# Fitting a nanobody to a CBS-domain protein

The surface covered by this nanobody is a patchwork of loops, a short stretch of helix and part of a strand, and it offers aromatic, aliphatic and charged side chains. It belongs to a putative signal-transduction protein with CBS domains from Burkholderiales.

Target sequence: MKQTISSLMQRDVCSAGADDTLQTVESKMLARGLTWVPVVDESGAVLGVISSLDLLRFHADGKDAAKVCAWQICTYKPISVPPDASLSDVARLMVEAGIHHVVVMDGSAIKGVVSSLDFVKTFKD

Starting nanobody: QLQLVESGGGLVQAGGSMRLSCAASRNADLPVMGWHRQAPGKQRELVAKIIRRSPSYADSVKGRFTISRDNTKNTVYLQMNSLKVEDTAVYYCAAWERDTRTEYWGQGTQVTVSS

This is the structural model for those sequences.
Amino acid sequence: MKQTISSLMQRDVCSAGADDTLQTVESKMLARGLTWVPVVDESGAVLGVISSLDLLRFHADGKDAAKVCAWQICTYKPISVPPDASLSDVARLMVEAGIHHVVVMDGSAIKGVVSSLDFVKTFKD
Amino acid sequence: QLQLVESGGGLVQAGGSMRLSCAASRNADLPVMGWHRQAPGKQRELVAKIIRRSPSYADSVKGRFTISRDNTKNTVYLQMNSLKVEDTAVYYCAAWERDTRTEYWGQGTQVTVSS
Repeated sequence: MKQTISSLMQRDVCSAGADDTLQTVESKMLARGLTWVPVVDESGAVLGVISSLDLLRFHADGKDAAKVCAWQICTYKPISVPPDASLSDVARLMVEAGIHHVVVMDGSAIKGVVSSLDFVKTFKD
Repeated sequence: QLQLVESGGGLVQAGGSMRLSCAASRNADLPVMGWHRQAPGKQRELVAKIIRRSPSYADSVKGRFTISRDNTKNTVYLQMNSLKVEDTAVYYCAAWERDTRTEYWGQGTQVTVSS
């Protein structure tokens, strides 16, 4: 009942740089088995996110992934929650927004990421 | 339908300074704005860009050029100091509009650095 999202979140966050090519972003995602990744600037501040669906849309347009950078396709203003957000509030937010990932932030600092699978894992035990 | 209007170009002596400005014709969400340049016979190259409030620069201009923006006016600036003859080019403003996922370009302004 008093559990917060910080108890569930993945603290080892794999991110893409804003100037990474989409080819590089794809390689990172494939190597880690990820379906989305935060995009950060040189200071580590979160600019946006890239999902597998974003990459699918990009390739449907026929553009060259080696010539496009993450900042050109990322979704800006990703949905985020503070570390002390309740599990139920975050779950409701994700369902209502139709999203599978949220960024956990304390001010401008990224603290972790949460997927819908992270919630599902709590039920297998 | 979004127009970018550059101003501030012209002739300057080597070692001098110049400031370029670029304003968007309407209020739009422009997370990325920047400056490119094209010298005669060369490919257009990125000079500087600013993503929200995070600037970045080409190596050839680091320490000499500063990009900034005024979010209330959708205006981006390029302060160019310690200008060199090699900086001579047409400078183009560019902006990325979030809602349309469209990159817009200005008409360009000539910067000429004389020795």

On the target, the helix supplies W71, Q72 and I73, the strand supplies L47, and the loops supply A18, D19, D41, Y76 and K77. Residues are numbered sequentially along each chain, without an antibody numbering scheme.

All structures here are computed, and every effect on binding reflects how a structure prediction model judges the interface rather than a measurement. Each mutant is made from, and compared with, the best design so far, called the working design.

## 1. R101K

R101K, in the nanobody's CDR3, leaves predicted affinity about the same. The mutation keeps a positive charge on a long side chain. Neither version can be placed reliably on the target, so there are no contacts to compare, and the starting sequence remains the working design.

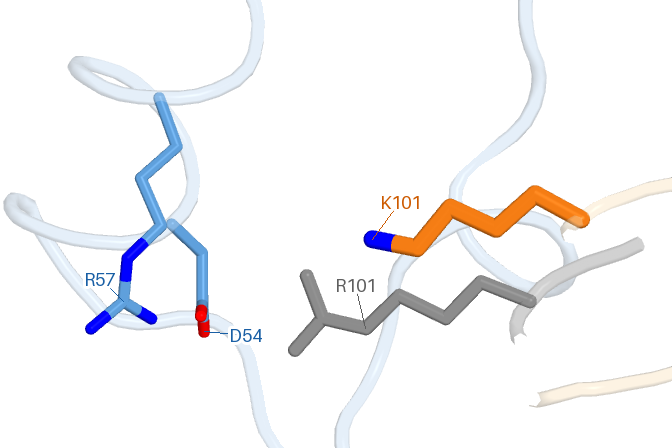
R101K with target D54 and R57; in the close-ups, the old side chain is gray, the new one orange and target residues blue. These views use one predicted model apiece and draw its polar contacts as dashes; the text counts only contacts that most of the models share.

## 2. S54T

The CDR2 mutation S54T is predicted to be harmful. Threonine keeps the hydroxyl and adds a methyl group near the backbone, but the binding geometry is uncertain with either residue, so no contact explains the loss. Serine stays.

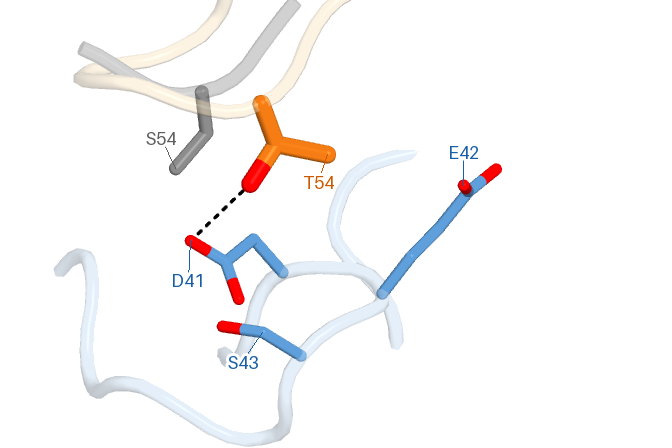
S54T with target D41, E42 and S43.

## 3. P31T

With P31T in CDR1, predicted affinity is essentially unchanged. A rigid proline gives way to a small polar residue that makes no consistent contact with the target. The working design still has no dependable placement for comparison, and the mutation is not kept.

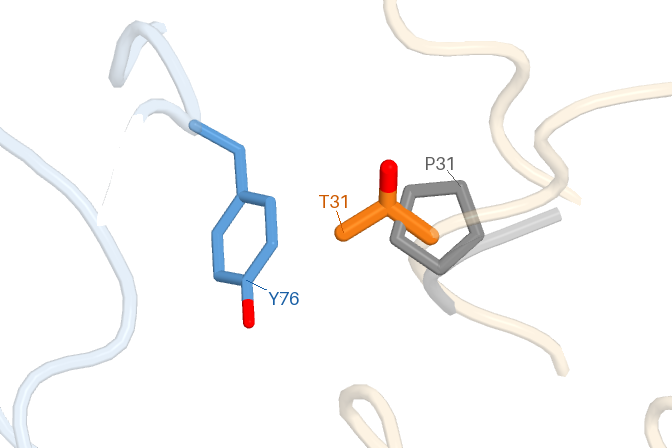
P31T with target Y76.

## 4. K49Y

Predicted affinity falls with K49Y in CDR2. A flexible, positive side chain becomes a bulky, neutral ring. Both complexes are too uncertain to show whether charge or shape matters more, and the working design keeps its lysine.

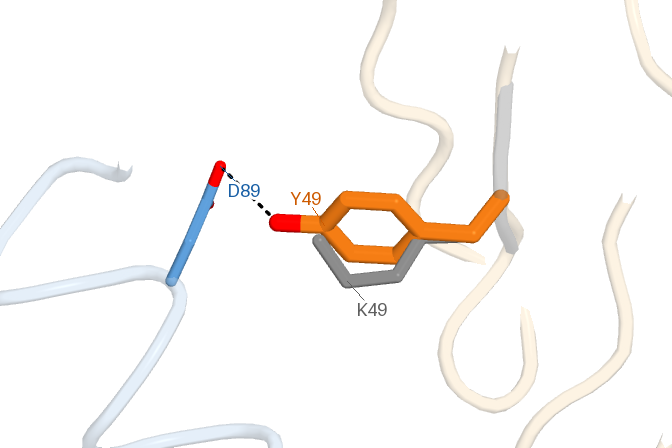
K49Y with target D89, the old binder superimposed on the new pose.

## 5. T100I

T100I, in CDR3, has a positive predicted effect. The threonine version has no reliable placement, and the new isoleucine forms no lasting contact with the target, so direct packing does not explain the gain. An influence on loop shape is one possibility. This mutant becomes the working design.

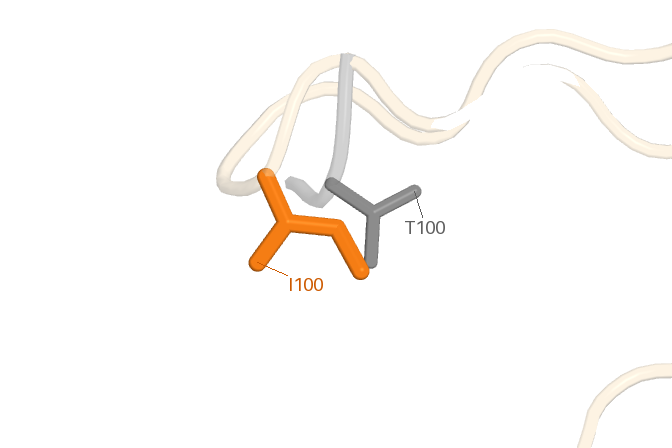
T100I, with no target residue near enough to be drawn.

## 6. R98S

Predicted affinity rises with R98S in CDR3. The arginine lies against target K77, putting like charges side by side, whereas serine rests on target Y76. Elsewhere, binder D99 gains a salt bridge to target K77, and binder R101 loses a hydrogen bond to target T75. Relief of charge repulsion is a likely reason for the gain. R98S is carried forward.

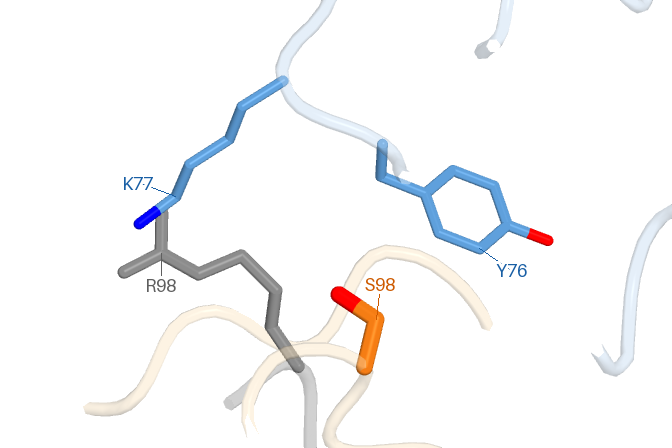
R98S with target Y76 and K77.

## 7. R101K

In this new background, R101K is predicted to be harmless, with no clear benefit. The arginine forms a salt bridge with target D54 and a hydrogen bond to the backbone of target I73, although it also approaches the positive target R57. Lysine only grazes target I73 and C74. The lost bonds may be dispensable, or offset by reduced repulsion. The working design is unchanged.

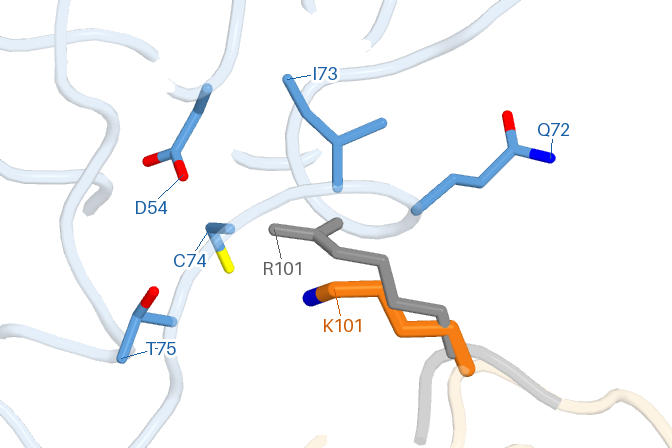
R101K with target D54, Q72, I73, C74 and T75.

## 8. D29Q and R101Y

Together, D29Q in CDR1 and R101Y in CDR3 lower predicted affinity. Binder position 29 skims target K77 before and after. Tyrosine at 101 gives up the bonds to target D54 and I73 and has only a glancing contact with target R57.

Binder R52 gains packing and a backbone hydrogen bond at target L47, and binder W96 settles on target W71, but these do not compensate. The contacts cast more suspicion on R101Y, though the pair does not isolate it. Neither mutation is kept.

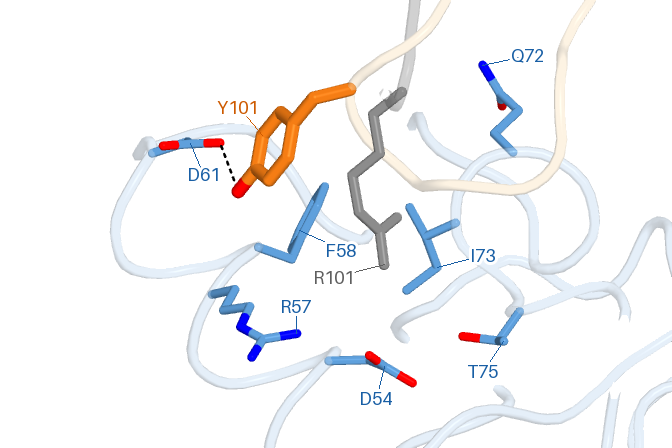
R101Y with nearby target residues, including D54, R57 and I73.

## 9. S56T

The predicted effect of S56T in CDR2 is neutral. Serine has no regular contact with the target, and threonine only just reaches target D19, suggesting a position at the rim of the interface. The working design retains serine.

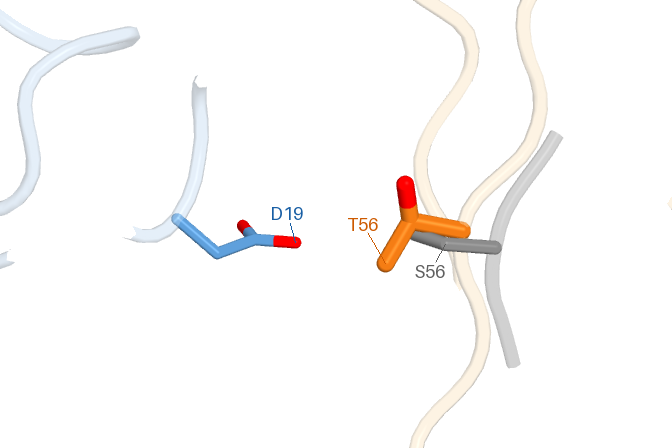
S56T with target D19.

## 10. V32L

Predicted affinity is lower with V32L in CDR1. Valine and leucine both pack against target W71 and Y76, so the contact partners do not explain the difference. The longer leucine may fit less comfortably against these rings. Valine stays.

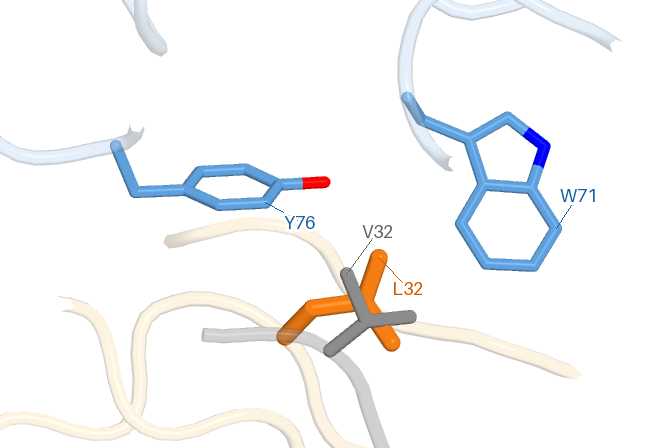
V32L with target W71 and Y76.

## 11. V32A and S56N

The combination of V32A and S56N is predicted to be harmful. Alanine still meets target W71 but no longer reaches target Y76, while asparagine brushes target D19 and E42. Binder W96 gains packing on target W71, and binder D99 loses its salt bridge to target K77. Taken with V32L, this hints that valine is a suitable size, although S56N may share the blame. Both mutations are dropped.

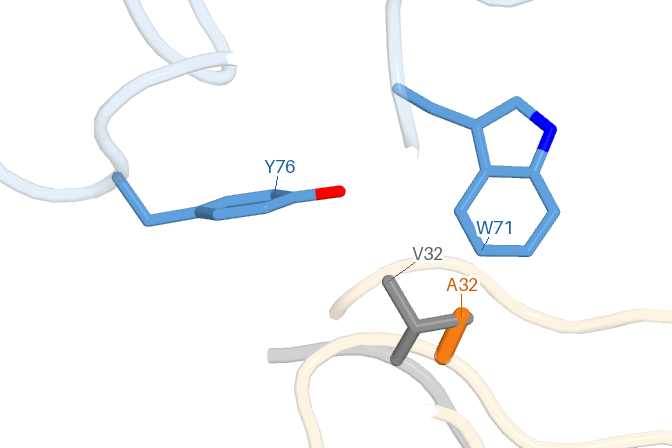
V32A with target W71 and Y76.

## 12. K49I and R101Y

With K49I and R101Y, predicted affinity falls sharply. In the working design, binder K49 pairs with the negative target D19 and lies against target W71, while binder R101 bonds to target D54 and I73. The mutant removes both positive charges and can no longer be positioned with confidence. The loss cannot be divided between the mutations, and neither is kept.

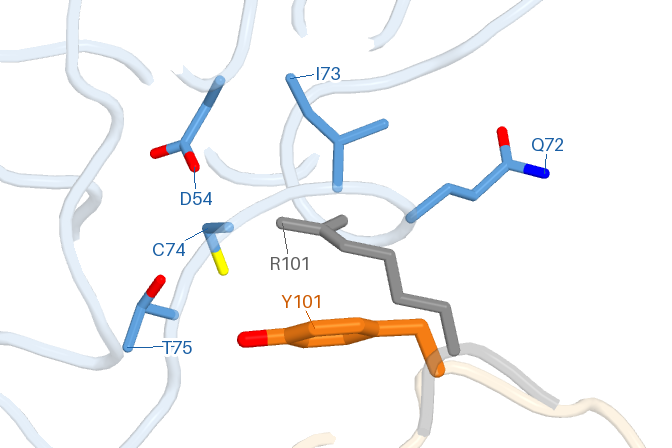
R101Y with target D54, Q72, I73, C74 and T75, the mutant superimposed on the earlier design's pose.

## 13. R101I

R101I alone has a strongly negative predicted effect. Isoleucine's side chain cannot reproduce the arginine's bonds to target D54 and I73, and the modelled complex becomes unreliable. Since lysine is tolerated without those bonds, the position probably favors a positive charge or a long, flexible side chain over a branched hydrophobic one. Arginine stays.

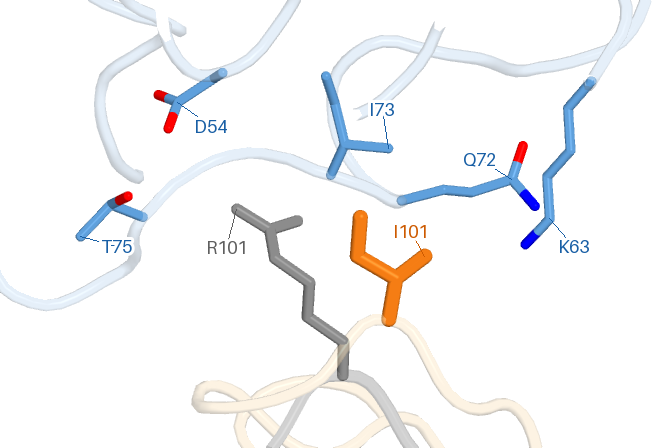
R101I with target D54, K63, Q72, I73 and T75.

## 14. R52L

R52L, in CDR2, is predicted to be helpful. Arginine makes only marginal contact with target Y76, whereas leucine nestles against target L47, Y76 and K77. Binder W96 also gains packing on target W71.

The salt bridges from binder D99 to target K77 and from binder R101 to target D54 disappear, as does R101's close approach to target R57. Better nonpolar packing appears to outweigh the lost ion pairs. R52L joins the working design.

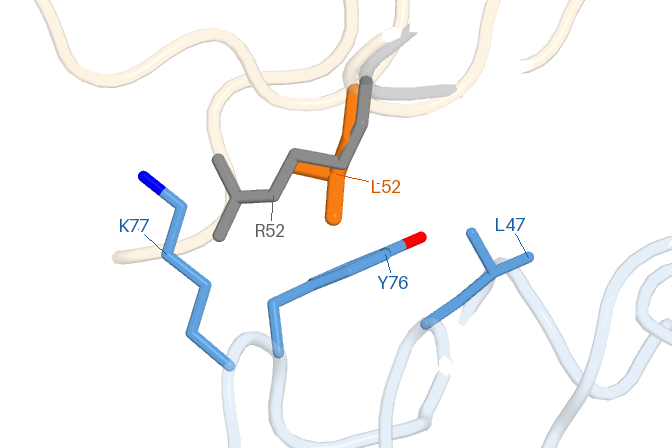
R52L with target L47, Y76 and K77.

## 15. S54N

Predicted affinity is much lower with S54N. Asparagine, like serine, packs against target D41 and hydrogen-bonds to it. The mutant even adds a salt bridge from binder D29 to target K77 and packing of binder V32 on target Y76, so the contacts do not account for the loss. Together with S54T, the result suggests little tolerance for anything larger than serine, which is retained.

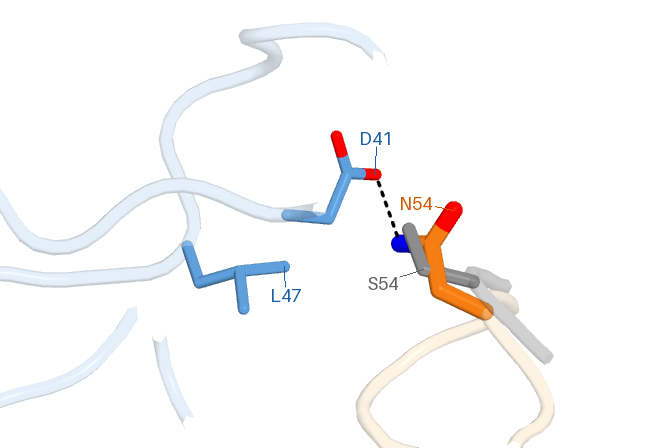
S54N with target D41 and L47.

## 16. R53D and E103M

Pairing R53D in CDR2 with E103M in CDR3 gives higher predicted affinity. Binder position 53 has no persistent target contact in either form. At 103, a glutamate that likewise has none becomes a methionine lying against target W71. A flexible, nonpolar side chain suits an indole ring and plausibly helps, but the charge reversal at 53 could also contribute. Both mutations are carried forward.

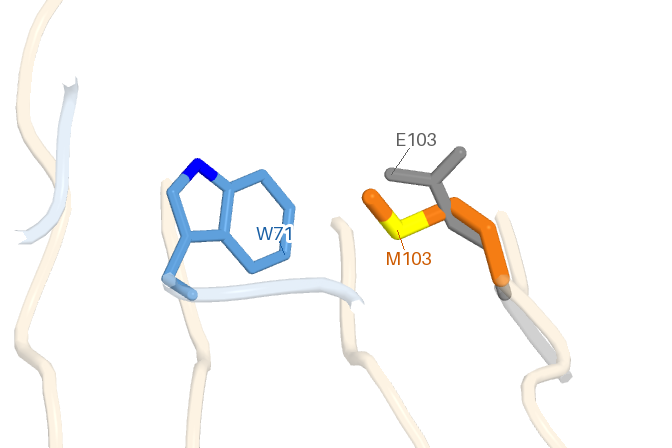
E103M with target W71.

## 17. R101K

On the updated working design, R101K leaves predicted affinity about level. Arginine packs against target I73 and hydrogen-bonds to its backbone, while lysine lightly touches target Q72, I73 and C74. Again, their shared charge and flexibility seem to matter more than any particular bond. Arginine remains in place.

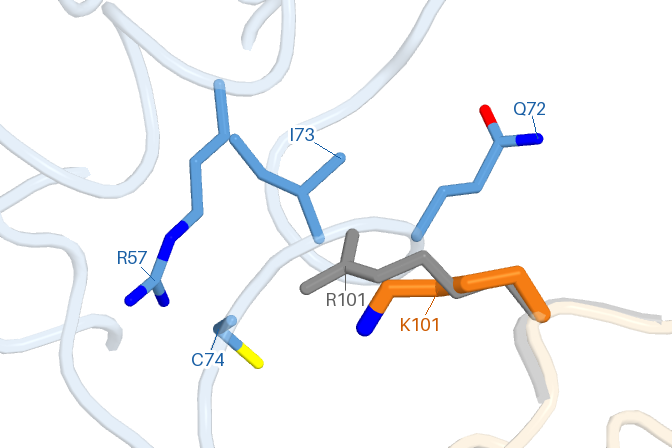
R101K with target R57, Q72, I73 and C74.

## 18. L52Y

The predicted effect of L52Y is negative. Tyrosine preserves the packing on target Y76 and K77 but loses leucine's contact with target L47. A flat, rigid ring may be less able to meet these side chains at once. The working design keeps leucine.

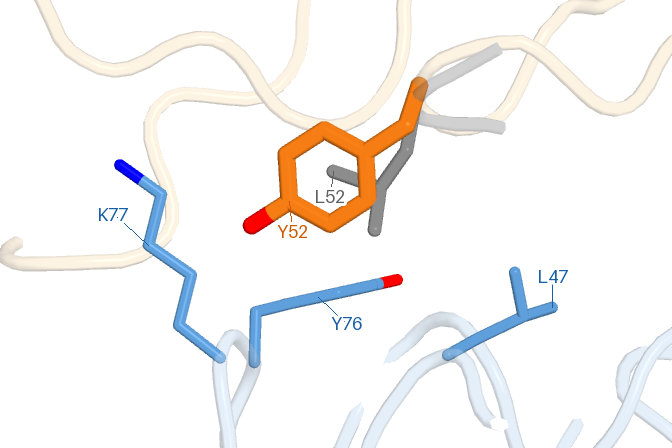
L52Y with target L47, Y76 and K77.

## 19. L52V and S54H

When L52V is combined with S54H, predicted affinity falls steeply. The shorter valine loses target K77 and scarcely reaches target L47 and Y76. Histidine keeps the hydrogen bond and packing at target D41 and adds contact with target L47. Too little bulk at binder position 52 and too much at 54 would each agree with earlier mutants, but their effects are not separated here. Neither mutation is adopted.

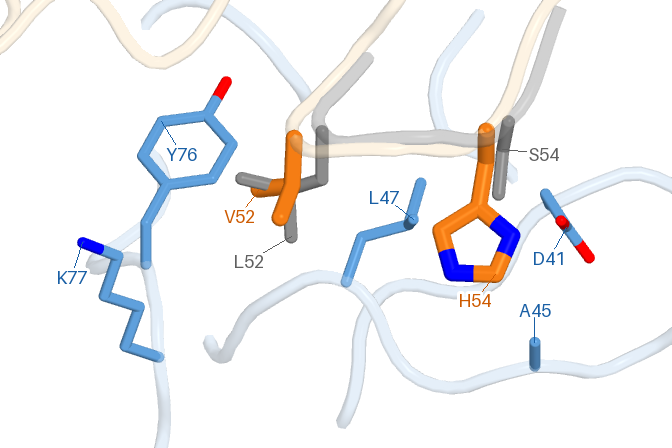
S54H and L52V with target D41, A45, L47, Y76 and K77.

## The resulting design

The best design overall is mutant 16, which carries R52L, R53D, R98S, T100I and E103M. Its predicted affinity is far higher than that of the starting nanobody, and its interface is modelled with confidence.

Final nanobody: QLQLVESGGGLVQAGGSMRLSCAASRNADLPVMGWHRQAPGKQRELVAKIILDSPSYADSVKGRFTISRDNTKNTVYLQMNSLKVEDTAVYYCAAWESDIRTMYWGQGTQVTVSS

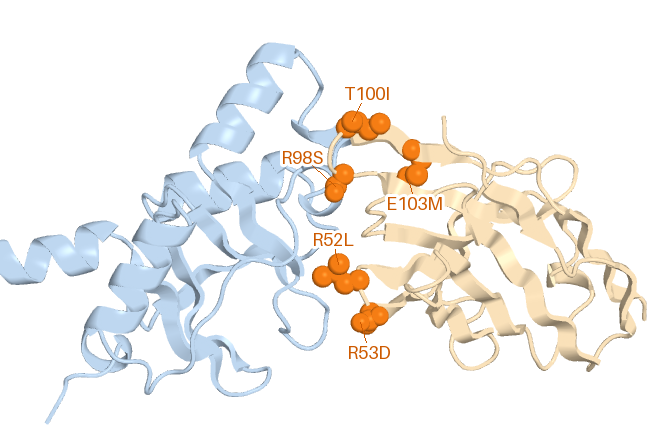
The whole final complex, with the target pale blue, the binder pale orange and side chains that differ from the start as orange spheres.

## What this target wants from a binder

The predictions favor nonpolar coverage of target W71, Y76 and L47. Binder V32, W96 and M103 gather around target W71, with W96 also meeting target Q72. Binder P31 and S98 rest on target Y76, and binder I51 spans target L47, W71 and Y76. Shape appears to matter alongside hydrophobicity: leucine fares best among the residues tried at binder position 52, while valine is preferred to leucine at 32.

Polar contacts complete this patch. The predictions favor lysine at binder position 49, paired with target D19, and a small serine at 54, hydrogen-bonded to target D41. Binder position 101, beside target I73, accepts either arginine or lysine. Isoleucine at binder position 100 is favored for reasons the contacts do not reveal, and the separate value of binder D53 is unknown.

The choices to avoid, by the same predictions, are arginine at binder position 98 next to target K77, larger residues at 54, tyrosine at 49 or 52, and a hydrophobic replacement at 101. Extra salt bridges are no guarantee of higher predicted affinity on this surface, which appears to favor well-sized side chains packed against its aromatic rings.